Antibody variants against an Actinomycetota sensory transduction regulator

The target was a sensory transduction regulator from Actinomycetota, possibly a single domain of the full protein. The binding site covered a helical face and the strands and loops beside it, and the binder was an antibody Fv. All structures and outcomes here came from a computational model, so they are plausible predictions that no experiment has checked.

Target sequence: MSRDPRTTVERFVAELEGETRRLAFAEWGITVDAAGWPLDVGLAIRDGLFRAQAHVIGPDRIDPHDLLRWNRQIPYLCFAHTRDGEVWIQGELPLSAIDPPQLDAFLGLLVLSVVQAREAAGRAKED

Starting antibody: VH: EVQLVQSGAEVKKPGASVKVSCKASGYTYNSYFIHWVRQAPGQGLEWIGYIHFLYGIPTYARKFQGRVTMTADTSTSTVYMELSSLRSEDTAVYYCARGDLLKINLLAYWGQGTLVTVSS VL: DVQVTQSPSSLSASVGDRVTITCRSSQSLQDEEGKNRLSWYLHKPGKAPQLLIYEASTRASGVPDRFSGSGSGTDFTLTISSLQPEDFATYYCQQIYKTPLTFGQGTKVEIK

Structure prediction before any mutation:
Amino acid sequence: MSRDPRTTVERFVAELEGETRRLAFAEWGITVDAAGWPLDVGLAIRDGLFRAQAHVIGPDRIDPHDLLRWNRQIPYLCFAHTRDGEVWIQGELPLSAIDPPQLDAFLGLLVLSVVQAREAAGRAKED
Amino acid sequence: EVQLVQSGAEVKKPGASVKVSCKASGYTYNSYFIHWVRQAPGQGLEWIGYIHFLYGIPTYARKFQGRVTMTADTSTSTVYMELSSLRSEDTAVYYCARGDLLKINLLAYWGQGTLVTVSS
Amino acid sequence: DVQVTQSPSSLSASVGDRVTITCRSSQSLQDEEGKNRLSWYLHKPGKAPQLLIYEASTRASGVPDRFSGSGSGTDFTLTISSLQPEDFATYYCQQIYKTPLTFGQGTKVEIK
């Protein structure tokens, strides 16, 4: 039974093996090795939402048309880029949706999506 | 404690297929990658590919593309690797391995291995 | 594909010896954060491989202090400072930077 989304997220992060951090009240960090190098995932409960974001890769490494196409396949998440072309992935869940299976699925999809994007960028560079 | 238990040894004829199972236990969540690695007699270790356990999305080494299929069944905590059009050079011990939770390509947990023998 | 090549293919040593194994990669394994994406494994017949070192120099949990890794970019070294009876095995490096995650051909460490 999950009555408090913050406590649910806190417990989920605490049960992960590896590099995790509490950054502030209702803010956490997780470091995942994705496609051969670190992915720093920021997590927060803010503005009534559970939010995740991570920097994927630097500019000019992935075709933006590929990012837009991939976005059609990833619920709750999207790739985006900054004005300077830095690629990010970000997304949100409503607090009413927070439970361990949904956190597992949401963060799992975030990591999988970054792995696939980074692998695609590596293959394009080889060509 | 994380454990990976594989199906038993198999003997197959050339041209057949083999499906090896890997049952995982000892962890709470399903967001892991499961790798497959083999070792033919007198040879070194060879990476075959991996699959995201929860989403069932695989990546295969080019050498095996077209002959290997990996699938996952979260309800039984089991991953399968099927290799088709078997040849004698596919005789090997096949291992499943799991990366550390947050270090996907770091093979910290291994199954016991499954010997697959391909002979006439 | 990234290729990794080990040297030597085999060696003979006595208990207490210092053993050095090298691994060379066809391209840099250093990622954008400066981490070297190379692992080392120990493998004995009839057993599953055992992870020893990751990120070139980080010892895996439970691995004795006599095992150490070093190197960067394309050249890496596994050192066993004082060989023990249980260390006679085949050692593999693996690049974990780009799929396919290729292994070296192995180095067999035999008792002299």

Numbering runs sequentially along each chain and follows no antibody scheme. At the start, heavy-chain CDR-H1 and CDR-H2 lay along the target helix carrying Asp104, Leu112 and Glu119. CDR-H3 reached the strand at target Val32 and Asp33, and the light chain covered target Gly36 to Pro38. Each trial was built on the best design so far and ranked against it.

Trial 1 combined heavy-chain p.Tyr50Lys and p.Leu102Ser, and was predicted to bind far worse. Tyr50 had hydrogen-bonded to target Glu119, while Leu102, in CDR-H3, had rested against target Glu17 to Glu19 and Val32 and paired its backbone with that of target Asp33. The variant could not be placed reliably, leaving its contacts unknown. Serine would offer much less packing surface, but either mutation could have been responsible.

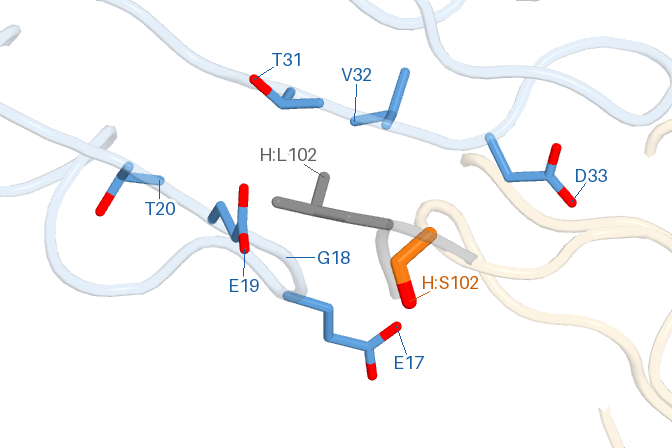
Heavy-chain p.Leu102Ser near target Glu17, Gly18, Val32 and Asp33, with the old side chain gray, the new one orange and target residues blue. The close-ups each come from a single predicted structure, whose polar contacts are dashed; the text counts only contacts that most of the models share.

Trial 2 made light-chain p.Thr99Arg in CDR-L3, and the predicted effect was negative. The threonine had only grazed target Glu119. An arginine might have paired with that carboxylate, but no dependable complex emerged, and the contacts did not explain the loss.

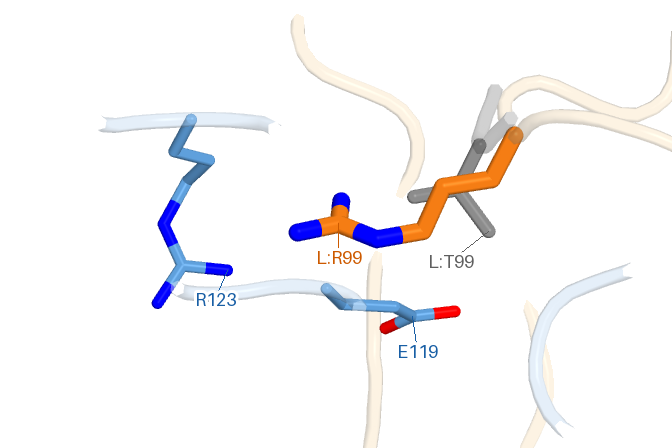
Light-chain p.Thr99Arg beside target Glu119 and Arg123.

Trial 3, heavy-chain p.Ile104Tyr in CDR-H3, was predicted to be strongly deleterious. The isoleucine had leaned on target Val32, whereas the tyrosine's position was uncertain. Its long aromatic side chain was probably too bulky for the space beside the strand.

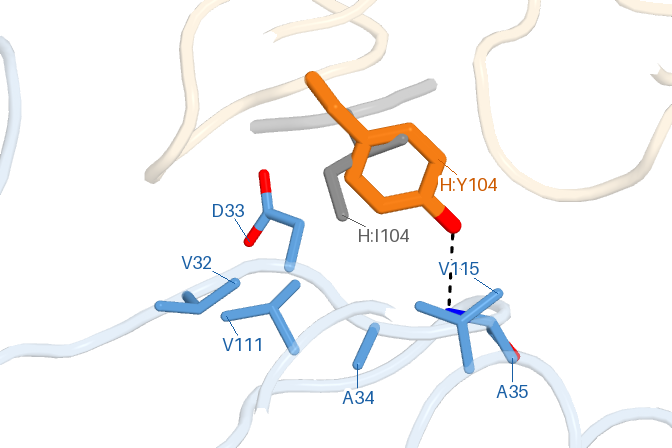
Heavy-chain p.Ile104Tyr among target Val32, Asp33, Val111 and Val115.

Trial 4 paired heavy-chain p.Tyr55Leu with light-chain p.Arg37Leu and came out far behind in the prediction. Tyr55, in CDR-H2, had covered target Ala105, Leu109 and Leu112 and hydrogen-bonded to the Ala105 backbone. Arg37, in CDR-L1, had formed a salt bridge with target Asp33 and a hydrogen bond to the Gly36 backbone. Leucine side chains can make none of these polar bonds, which may be why the variant found no clear binding mode, though the two effects could not be separated.

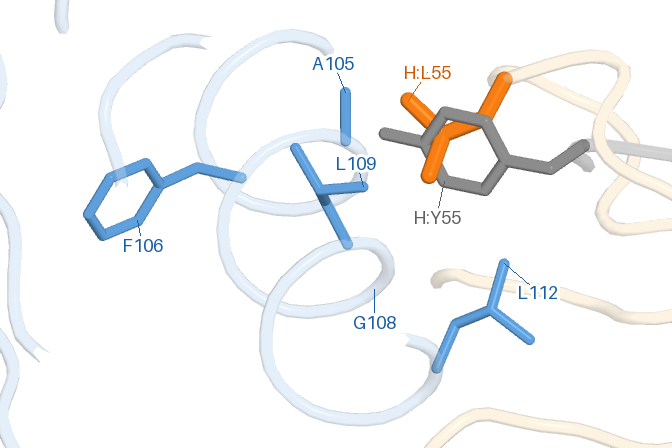
Heavy-chain p.Tyr55Leu with target Ala105, Leu109 and Leu112.

Trial 5, heavy-chain p.Ile104Pro, was predicted to bind better and replaced the starting antibody as the best design so far. The residue's contact moved from target Val32 to Asp33, and light-chain Arg37 stopped touching target Pro38. Those shifts did not obviously explain the gain. Proline is compact and restricts the backbone, so it may have held CDR-H3 in a shape suited to the strand.

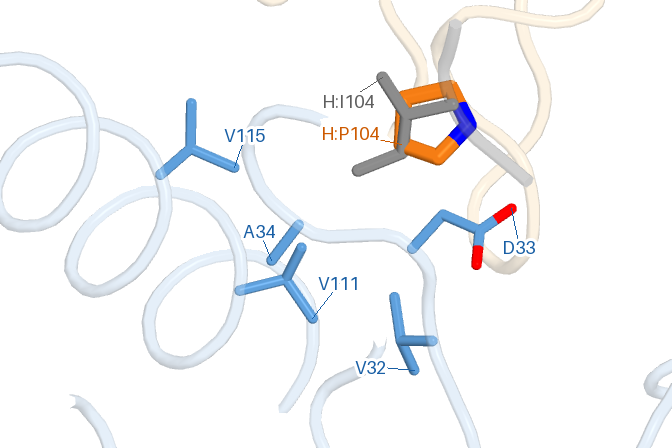
Heavy-chain p.Ile104Pro among target Val32, Asp33, Val111 and Val115.

Trial 6 brought together light-chain p.Arg37Ser and p.Tyr97His, which were predicted to be highly damaging. Arg37 had bonded to target Asp33 and Gly36, and Tyr97, in CDR-L3, had lain against that same glycine. The new contacts could not be assigned. Shrinking both side chains plausibly left this target loop poorly covered.

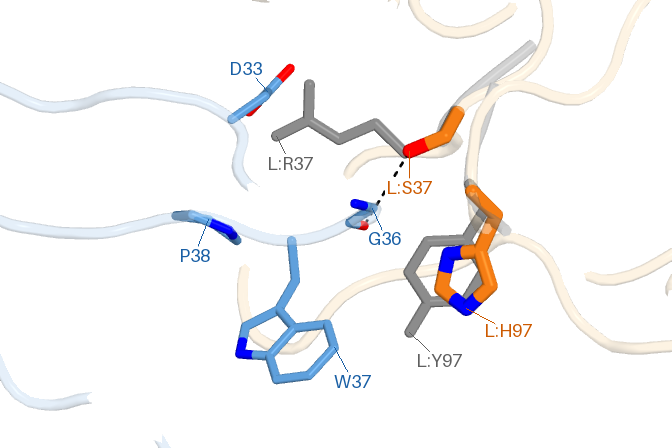
Light-chain p.Arg37Ser and p.Tyr97His around target Asp33, Gly36, Trp37 and Pro38.

Trial 7 tested heavy-chain p.Thr59Gly with p.Leu102Trp, and the predicted effect was strongly negative. Thr59, in CDR-H2, had hydrogen-bonded to target Glu119, and Leu102 had fitted against target Leu16 to Gly18 and Val32. Glycine removed the hydroxyl and tryptophan may have crowded the site, but without a trustworthy complex neither could be singled out.

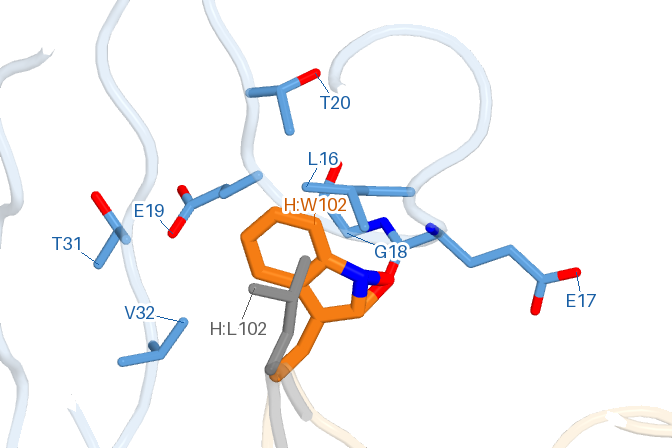
Heavy-chain p.Leu102Trp near target Leu16, Glu17, Gly18 and Val32.

In trial 8, heavy-chain p.Pro104Asn and light-chain p.Tyr97Ala came out far behind in the prediction. The proline had touched target Asp33 and the tyrosine target Gly36, while their replacements had no reliable placement. A looser CDR-H3, the missing aromatic surface, or both could have accounted for this.

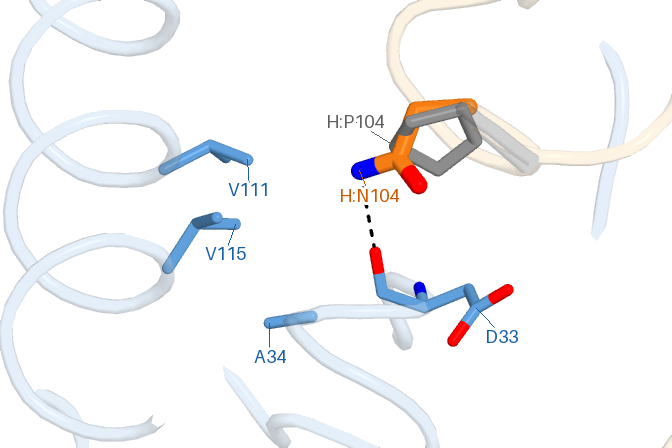
Heavy-chain p.Pro104Asn with target Asp33, Ala34, Val111 and Val115.

Trial 9 combined light-chain p.Glu33Arg and p.Arg37Tyr, both in CDR-L1, and was predicted to bind far better. Glu33 had sat uncomfortably close to the like charges of target Glu19 and Asp40. Arg33 kept the contact with target Pro38 and formed a salt bridge with Asp40. Tyr37 gave up the old arginine's polar bonds and instead lay against target Asp33 and Gly36.

The heavy chain adjusted too: Tyr50 gained packing against target Glu119 and Leu101 against target Leu107, while Pro104 moved from target Asp33 to Val32, which heavy-chain Leu102 released. Turning repulsion into attraction probably helped, although neither mutation was tested alone. Both joined Pro104 in the best design so far.

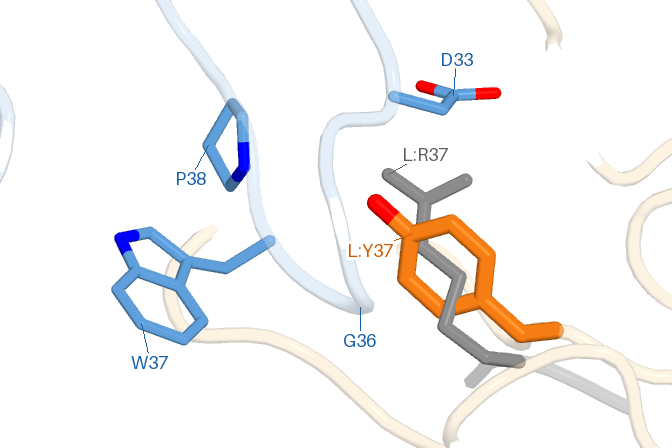
Light-chain p.Arg37Tyr beside target Asp33, Gly36, Trp37 and Pro38.

Trial 10, light-chain p.Tyr37Asp, was predicted to be strongly deleterious. The ring that had covered target Asp33 and Gly36 was gone, and the variant had no convincing fit. Aspartate likely cost packing surface while also bringing a negative charge up to target Asp33.

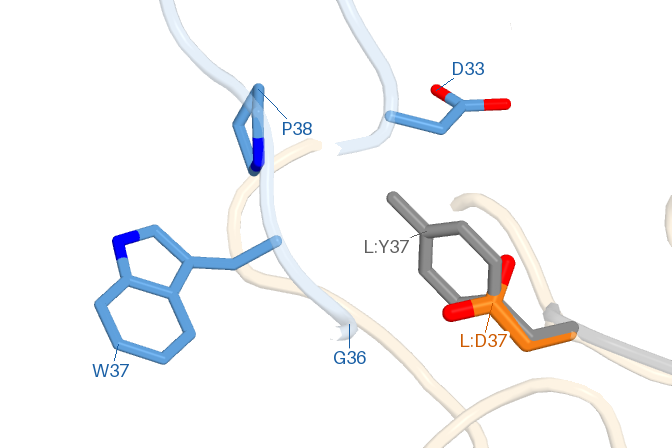
Light-chain p.Tyr37Asp, laid onto the earlier design's pose, beside target Asp33, Gly36, Trp37 and Pro38.

Trial 11 made heavy-chain p.Lys103Trp in CDR-H3 and was predicted to bind far worse. The lysine had formed a salt bridge with target Asp33, and where the tryptophan would sit remained unresolved. Lost charge pairing and added bulk were both reasonable explanations.

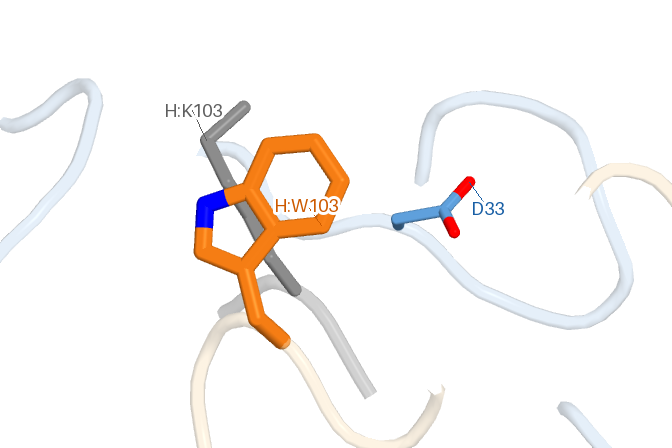
Heavy-chain p.Lys103Trp next to target Asp33.

Trial 12 paired heavy-chain p.Ser31Lys and p.Tyr55Met, and the predicted effect was strongly negative. Ser31, in CDR-H1, had hydrogen-bonded to target Asp104 through both backbone and side chain. Lysine made no lasting contact, and neighbouring heavy-chain Asn30 also lost its backbone bond to that aspartate. Met55 still touched target Leu109 and Leu112 and reached Ile74, but lacked the tyrosine's bond to the target Ala105 backbone. Hydrophobic contact apparently could not make up for the hydrogen bonds lost across the two sites.

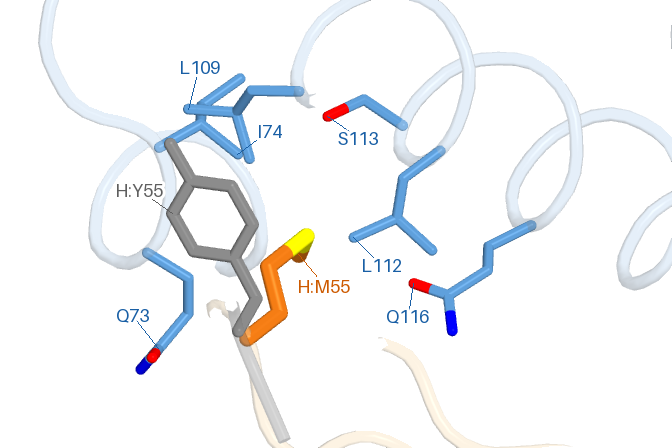
Heavy-chain p.Tyr55Met, with the old binder laid onto the new pose, near target Ile74, Leu109 and Leu112.

In trial 13, heavy-chain p.Leu102Asn and light-chain p.Tyr37Ala were predicted to be highly damaging. Leu102 had nestled against target Leu16, Gly18 and Ile30, and Tyr37 against target Asp33 and Gly36. No credible arrangement was found for the variant. A polar amide seemed ill suited to the first, largely nonpolar patch and alanine too small for the second, though their shares were unknown.

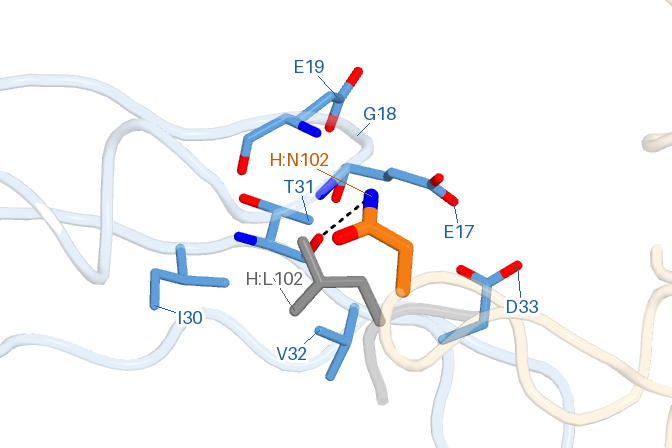
Heavy-chain p.Leu102Asn near target Gly18, Ile30, Val32 and Asp33.

Trial 14 combined heavy-chain p.Thr28Arg with light-chain p.Tyr97Lys and came out ahead in the prediction. Thr28, in CDR-H1, had made no persistent contact, whereas Arg28 formed a salt bridge with target Glu15. Lys97 preserved the tyrosine's packing and backbone pairing with target Gly36 and added a side-chain hydrogen bond to that glycine's backbone. Elsewhere, heavy-chain Tyr29 met target Pro100, and light-chain Lys35 gained a salt bridge with target Glu19. Extra positive charge plausibly suited this acidic surface, but the credit belonged to the pair, and both were kept.

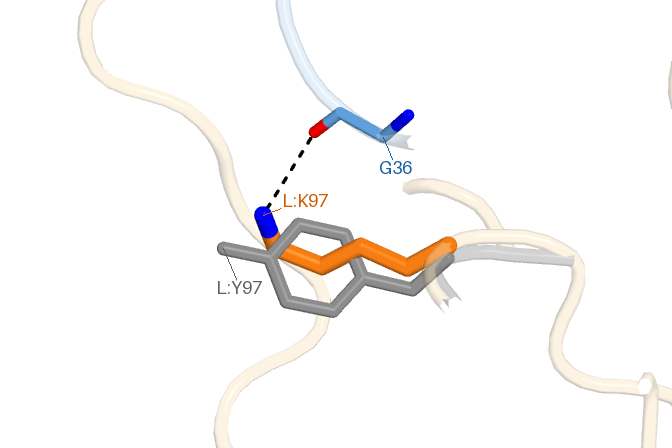
Light-chain p.Tyr97Lys beside target Gly36.

The best design overall came from trial 14 and was predicted to bind far better than the start, with a confidently modelled interface. It carried heavy-chain p.Thr28Arg and p.Ile104Pro, and light-chain p.Glu33Arg, p.Arg37Tyr and p.Tyr97Lys.

Final antibody: VH: EVQLVQSGAEVKKPGASVKVSCKASGYRYNSYFIHWVRQAPGQGLEWIGYIHFLYGIPTYARKFQGRVTMTADTSTSTVYMELSSLRSEDTAVYYCARGDLLKPNLLAYWGQGTLVTVSS VL: DVQVTQSPSSLSASVGDRVTITCRSSQSLQDERGKNYLSWYLHKPGKAPQLLIYEASTRASGVPDRFSGSGSGTDFTLTISSLQPEDFATYYCQQIKKTPLTFGQGTKVEIK

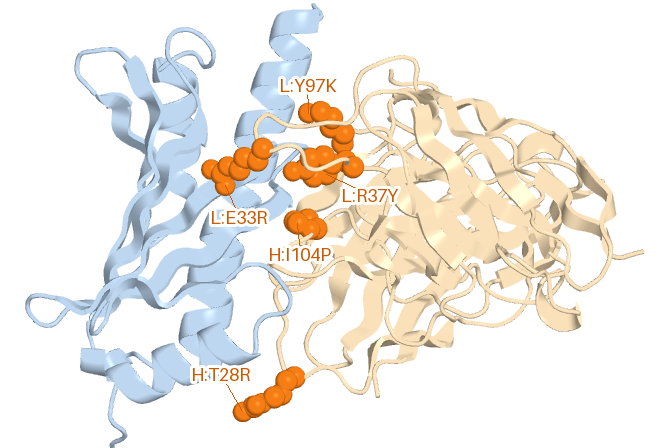
The whole final complex, with the target pale blue, the antibody pale orange and the side chains that differ from the start as orange spheres.

Taken together, the predictions favored close packing on the target's nonpolar patches, with positive charges facing its carboxylates. Along the helix, the favored design kept hydrogen-bonding side chains at heavy-chain Ser31, Tyr50 and Tyr55, opposite target Asp104, Glu119 and Ala105, and surrounded target Leu112 with aromatic and aliphatic residues. At the strand, the predictions preferred a medium-sized hydrophobic leucine at heavy-chain 102 and a compact proline at 104. They also preferred lysine to tryptophan at heavy-chain 103, although its salt bridge was absent from the final model.

In the light chain, they favored Arg33 facing target Asp40 together with an aromatic Tyr37 over target Asp33 and Gly36. Light-chain Lys97 at target Gly36 was likewise favored together with heavy-chain Arg28 at target Glu15. The predictions argued against bulky aromatics at heavy-chain 103 and 104, an acid at light-chain 37, and adding positive charge indiscriminately, as at light-chain 99. Less certainly, since the mutations came in pairs, they also disfavored small side chains at light-chain 37 and replacing heavy-chain Ser31, Tyr55 or Leu102.